# Mutating a minibinder against S-adenosylmethionine decarboxylase

Target, S-adenosylmethionine decarboxylase from Actinoplanes: MTRRGHQPSDGEFIFGLELVMDIDGCAPDVISDPGALRRYIAGLVEHIKMKPFGETWLHHFGHASAVAAGFTAFQAIETSSIIVHVSEGLDRVHINVFSCMPFDTGLAMDYSETFFGGSDTTFSILAR

Starting design, an 80-residue minibinder: SLRDELIEEAEELIEALEEVMEKYGANSEIYQMPLAHAQSELEALRNIKDNEDNEELAERLFFTILIIAEGVIEDIEEQH

Predicted starting complex, target first:
């Protein structure tokens, strides 16, 4: 398992963050299961200590490209949001967590990698 | 440059999303929040440095905008 990415310099004060991560080697039966994706999002929201706003929006893009086909889930949280998109053809999940408040990005990545069973993570942490 | 091209494409995607939302009166929070995320992601894309080191990041930020716009447009159109 490897994790590669970029983050803001230590010591900088950050009001808001966006965690952008792509996880490879995901368990196919997890990423193709909408119930699992809803549970993932609920667990992520709990781990980063946020409150969900409204229901999870979930939609499967089953159009022409088998590589791009997969579930997309969106969850609003207070002044923040979570987007998850699955690329079933690649056993890959694409996750964006945007927050106007700081959150533990290491915990978010650890939880996500454990949930999906991934082998490699690429990430970027952006000051927002 | 790649970043500038992706910005233009992202602007067109967000405009298309806004047009679909207006056409169908789809202005509830379930659509307004993903629109706001896409707009914020476009701002992030505009603010990264325009160089070869950031081309993968630029494509990744654009990918998020694309997923949001296409997904929300498809959901709205299926509802109508």
């Amino acid at each position: 398992m490897t994790r590669r990415g970029h983050q803001p310099s230590d010591g900088e004060f950050i009001f808001g963050l966006e965690l952008v991560m792509d996880i490879d080697g995901c368990a196919p039966d997890v990423i193709s299961d909408p119930g699992a994706l809803r549970r993932y999002i609920a667990g992520l929201v709990e781990h980063i200590k946020m409150k969900p706003f409204g229901e999870t929006w979930l939609h499967h893009f089953g159009h022409a490209s088998a590589v791009a086909a997969g579930f997309t889930a969106f969850q609003a949280i207070e002044t923040s949001s979570i987007i998850v998109h699955v690329s079933e053809g690649l056993d890959r999940v694409h996750i964006n967590v945007f927050s106007c408040m700081p959150f533990d990005t290491g915990l978010a990545m650890d939880y996500s990698e454990t949930f999906f069973g991934g082998s490699d993570t690429t990430f970027s942490i952006l000051a927002r | 440059s790649l970043r500038d091209e992706l910005i233009e494409e992202a602007e067109e995607l967000i405009e298309a999303l806004e047009e679909v939302m207006e056409k169908y009166g789809a202005n509830s929070e379930i659509y307004q929040m993903p629109l706001a995320h896409a707009q914020s992601e476009l701002e992030a894309l505009r603010n990264i440095k325009d160089n070869e080191d950031n081309e993968e990041l630029a494509e990744r930020l654009f990918f998020t905008i694309l997923i949001i716009a296409e997904g929300v447009i498809e959901d709205i159109e299926e509802q109508h």

The site lay mainly across the target's β-strands. Binder helix 2 reached from target Phe53 and Phe74 to the charged Glu18 and Arg128, while helix 3 ran from target Asp22 past His94 and His85 to Phe61.

All structures and binding effects were computed, and none was measured experimentally. Each variant was made from and compared with the template, the best design up to that point.

## 1. E41Y

Predicted affinity fell with E41Y. In binder helix 2, Glu41 had formed a salt bridge with target Arg128 and a hydrogen bond to Asn96, despite lying near Glu18. The bulkier, neutral tyrosine kept neither, only grazing target His94 and Ile95 in a different binding pose.

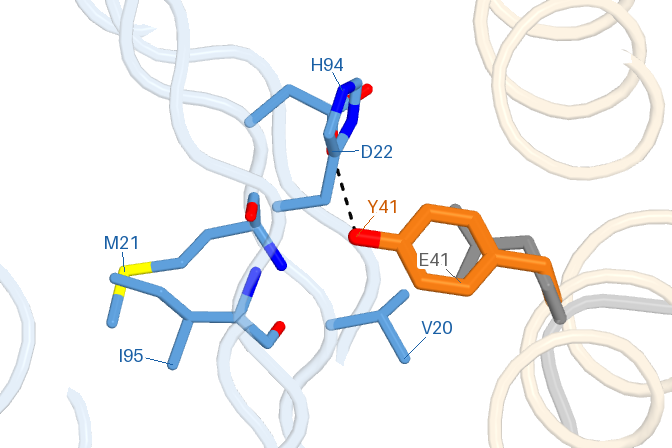
E41Y near target Val20, Asp22, His94 and Ile95 (blue), with the old side chain gray, the new one orange and the old binder overlaid on the new pose. Throughout, dashed lines are the polar contacts of just the one model drawn; the text follows the consensus of the predictions, so the two can differ.

## 2. E29L/L61R

E29L/L61R left predicted affinity about level and was not retained. The binder docked differently: position 29 in helix 2 moved from target Phe53 to Cys100, while position 61 in helix 3 left target Leu126 without finding a stable partner. The contacts did not explain why this rearrangement mattered so little.

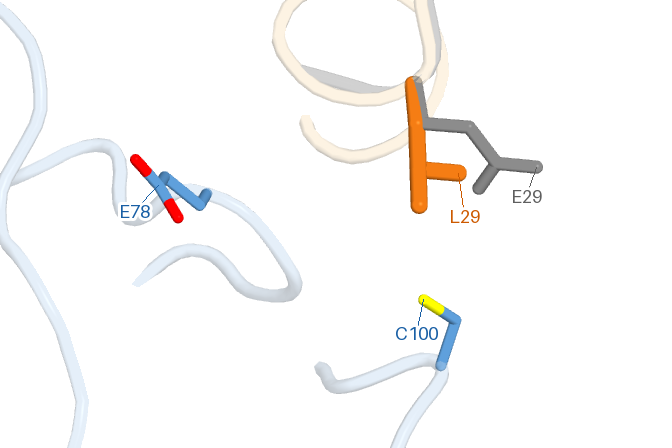
E29L near target Glu78 and Cys100, with the old binder overlaid on the new pose.

## 3. L61W/I68V

L61W/I68V, both in helix 3, gave a poorer predicted binder. The large Trp61 exchanged target Leu126 for a patch including Val20, His94 and Ser124, and position 68 moved from target Ile83 to His85. The pose shifted, and binder Arg60 lost hydrogen bonds to target Ile95 and Asn96. Such losses may have outweighed the new contacts.

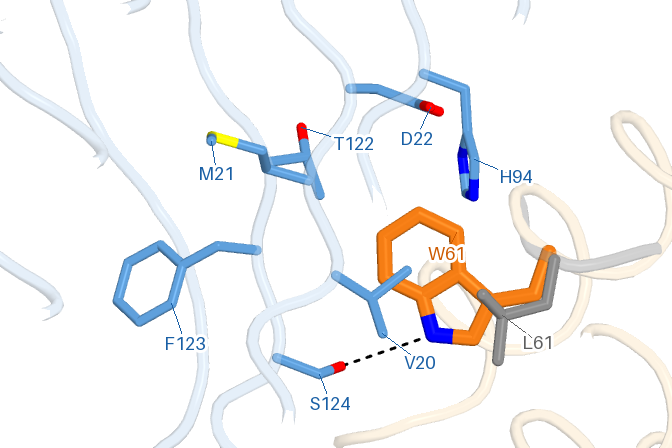
L61W near target Val20, His94, Phe123 and Ser124, with the old binder overlaid on the new pose.

## 4. A44R

A44R was predicted to bind far worse. Ala44 in binder helix 2 had rested against target Arg128, and the variant could not be placed reliably. A long, positive side chain probably both crowded and repelled that arginine.

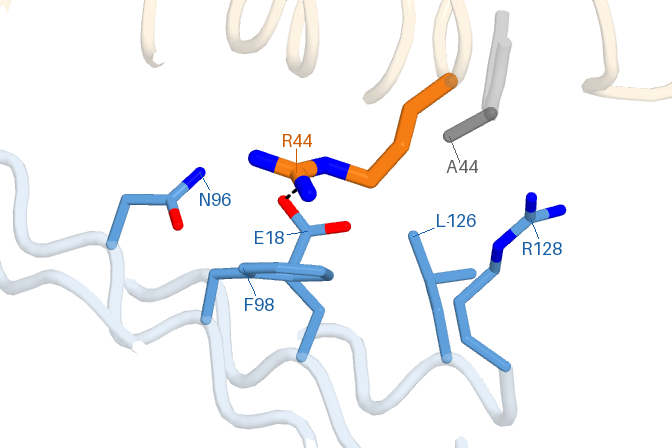
A44R with target Glu18, Phe98 and Arg128.

## 5. E70Q

E70Q made little difference to predicted affinity and was not kept. Glu70 in binder helix 3 had lacked a consistent partner. Both the neutral Gln70 and binder Ile67 gained contact with target Phe61, without evident benefit.

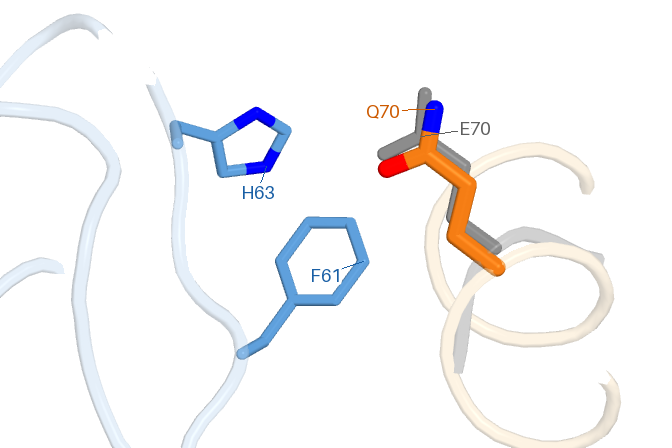
E70Q with target Phe61 and His63.

## 6. I67A/G71S

The helix 3 pair I67A/G71S lowered predicted affinity. Alanine gave up most of binder Ile67's packing against target Thr72 and His85, while Ser71 met target Trp57 and hydrogen-bonded to Thr72. The lost hydrophobic bulk may have cost more than the serine supplied.

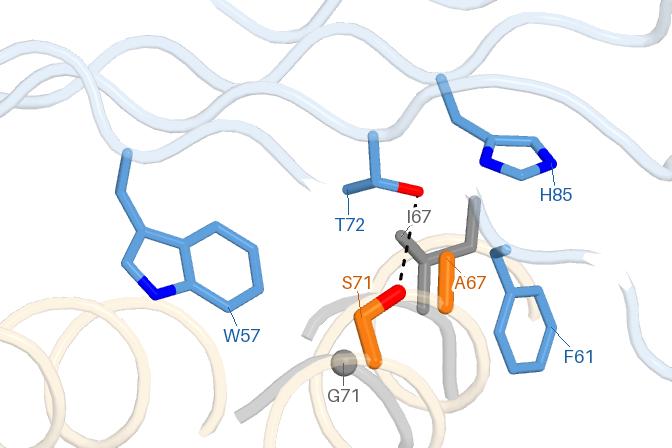
I67A/G71S with target Trp57, Phe61, Thr72 and His85.

## 7. P34F/E41H

P34F/E41H, in helix 2, was predicted to bind worse. Phe34 kept contact with target Phe74 and added Trp57. His41 hydrogen-bonded to target Glu18 and Asn96 but lacked the salt bridge to Arg128, and binder Arg60 lost its own to target Asp22. The two mutations' effects could not be separated.

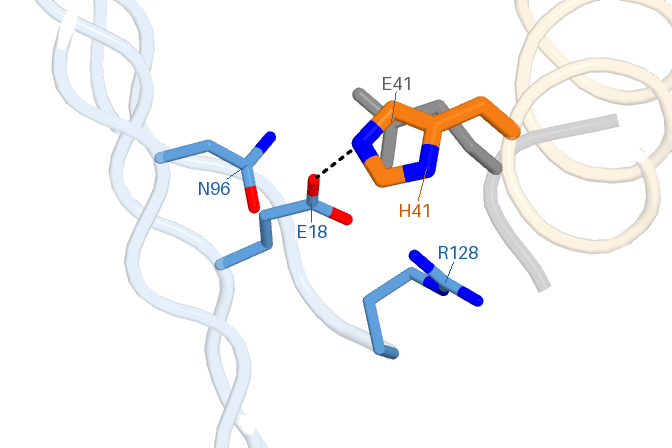
E41H with target Glu18, Asn96 and Arg128.

## 8. E41L/F63W

With E41L/F63W, predicted affinity fell sharply, and no dependable pose emerged. Leucine could not reproduce binder Glu41's polar bonds, and tryptophan enlarged a helix 3 ring that had lain against target His85 and His94. Either mutation, or both, could have been responsible.

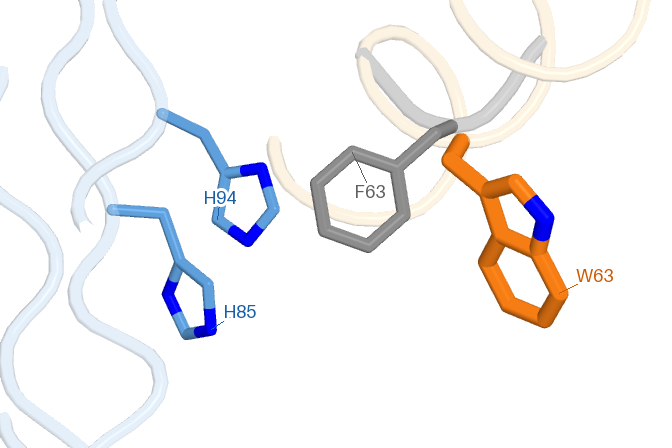
F63W near target His85 and His94, with the variant overlaid on the earlier pose.

## 9. F63M

F63M raised predicted affinity and became the template. Met63 kept contact with target His94 but not His85. Binder His37 gained a hydrogen bond to target Asn96, while binder Arg60 traded its bonds to target Ile95 and Asn96 for one to Thr122. Replacing a rigid ring with a flexible chain may have let the neighboring residues settle better.

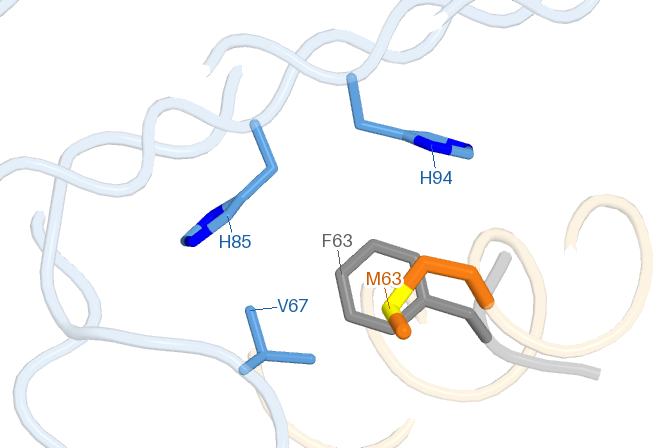
F63M with target Val67, His85 and His94.

## 10. G71S

G71S produced a better predicted binder and joined F63M in the template. Where glycine had only brushed the surface, Ser71 sat against target Trp57 and Thr72 and hydrogen-bonded to the latter, apparently filling a small gap. This suggested that I67A had caused the decline in variant 6, although the templates differed.

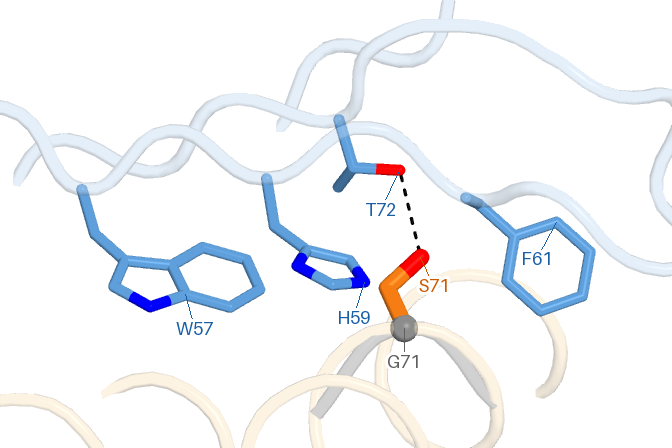
G71S with target Trp57, His59, Phe61 and Thr72.

## 11. R60D

R60D caused a large fall in predicted affinity. Arg60 in binder helix 3 had formed a salt bridge with target Asp22 and lain along Val20, Thr122 and Phe123. The shorter aspartate lost the latter two contacts and put a negative charge beside Asp22, probably turning attraction into repulsion.

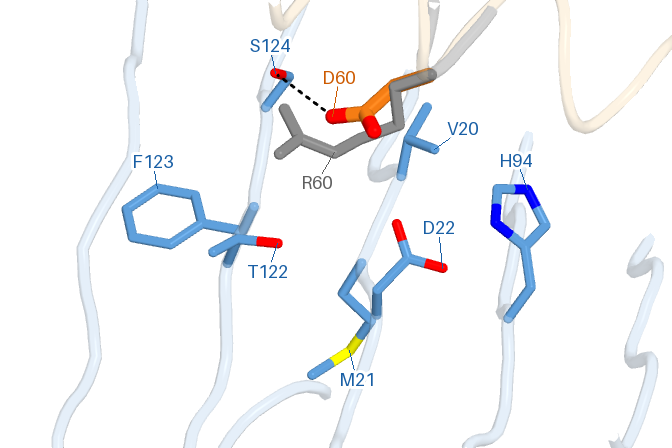
R60D with target Val20, Asp22, Thr122 and Ser124.

## 12. E74S

Predicted binding was essentially unchanged by E74S, and the template stood. Ser74 in binder helix 3 lost glutamate's hydrogen bonds to target Gly62 and His63 but still reached His59 and Phe61. The bonds to that loop therefore seemed dispensable.

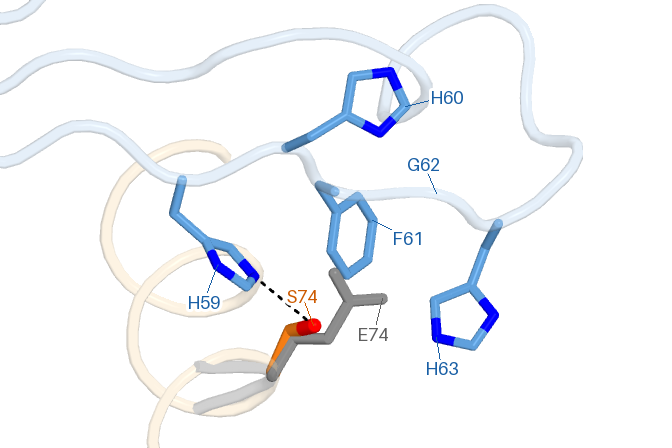
E74S with target His59, Phe61, Gly62 and His63.

## 13. A44S

A44S was predicted to bind about as well as the template and was not adopted. Ser44 gained a hydrogen bond to target Arg128, while binder Ser40 and Glu41 lost their bonds to it. One set of polar contacts appeared to substitute for another.

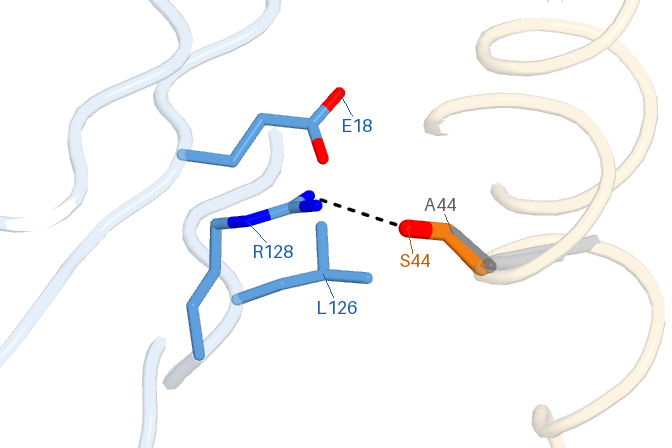
A44S with target Glu18, Leu126 and Arg128.

## 14. E41M/S71T

E41M/S71T yielded a far poorer predicted binder. The nonpolar Met41 lost the bonds to target Asn96 and Arg128. The branched Thr71 left target Trp57 and Thr72 for Phe61 and the Ala68 backbone, and binder Met33 came away from target Phe53 and Ala76. Neither mutation's share was isolated.

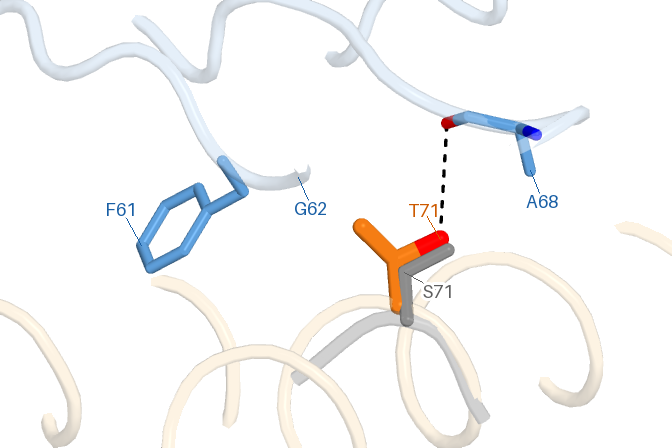
S71T near target Phe61, Gly62 and Ala68, with the old binder overlaid on the new pose.

## 15. I67L

Predicted affinity dropped steeply with I67L. Leu67 still met target His85 and His94 but no longer Val67. Binder His37, Leu61 and Leu66 also lost packing against target Asn96, Leu126 and Ala66, respectively. Because leucine and isoleucine are the same size, the fit probably depended on where the side chain branched.

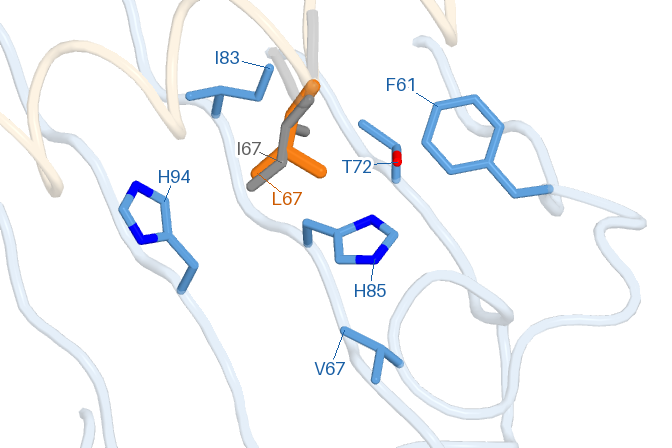
I67L with target Val67, His85 and His94.

## 16. P34M/R60K

P34M/R60K was predicted to bind better, and both mutations were carried forward. Met34 spanned target Trp57 and Phe74, where proline had reached only Phe74, and binder Ile30 joined this patch. Lys60 preserved the salt bridge to target Asp22 and the hydrogen bond to Thr122, though it lost the bond to Ser124 and lay near the positive Arg92. Fuller coverage of the aromatic patch may have helped, but neither mutation was tested alone.

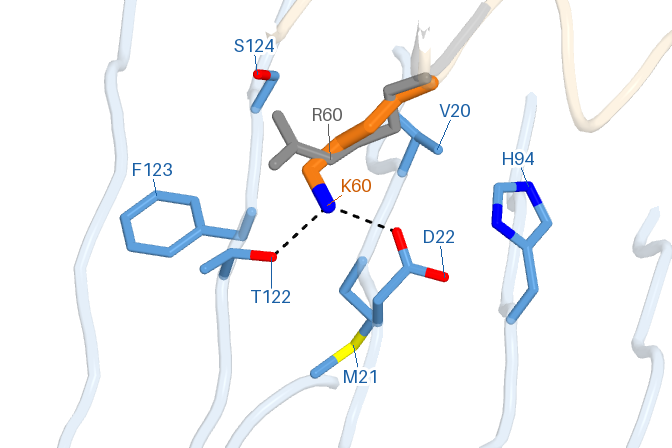
R60K with target Val20, Asp22, Thr122 and Phe123.

## Final design and target preferences

The best design, P34M/R60K/F63M/G71S, was predicted to bind far better than the start and had a confidently modelled interface.

Final sequence: SLRDELIEEAEELIEALEEVMEKYGANSEIYQMMLAHAQSELEALRNIKDNEDNEELAEKLFMTILIIAESVIEDIEEQH

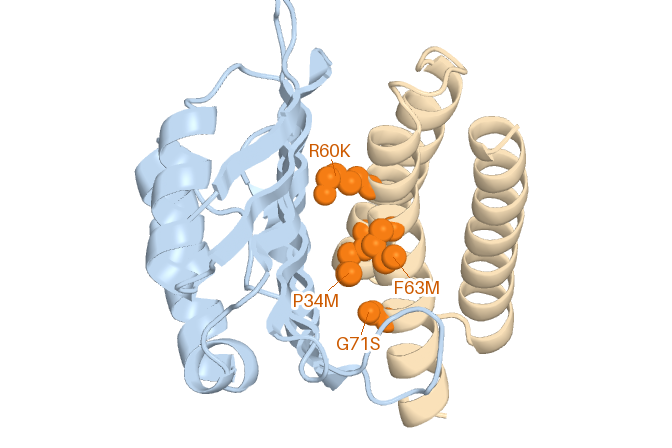
The final complex, with the target pale blue, the binder pale orange and side chains that differ from the start as orange spheres.

On binder helix 3, the predictions favored a long, positive residue at 60 facing target Asp22, a flexible methionine at 63 against target His94, isoleucine at 67 between target Val67 and His85, and a small hydroxyl side chain at 71 for target Thr72. On helix 2, they favored hydrophobic residues at 30, 33 and 34 around target Phe74, although methionine at 34 was tested only alongside R60K. They also favored keeping binder Glu41 near target Asn96 and Arg128. Every variant replacing it was a poorer predicted binder, though only E41Y changed it alone.

Binder positions 70 and 74 tolerated neutral polar replacements, and position 44 accepted serine. The predictions argued against an acid at 60, arginine at 44, and shortening or rebranching Ile67. Variants introducing large aromatic residues at 34, 41, 61 or 63 also had lower predicted affinity, although most carried a second mutation.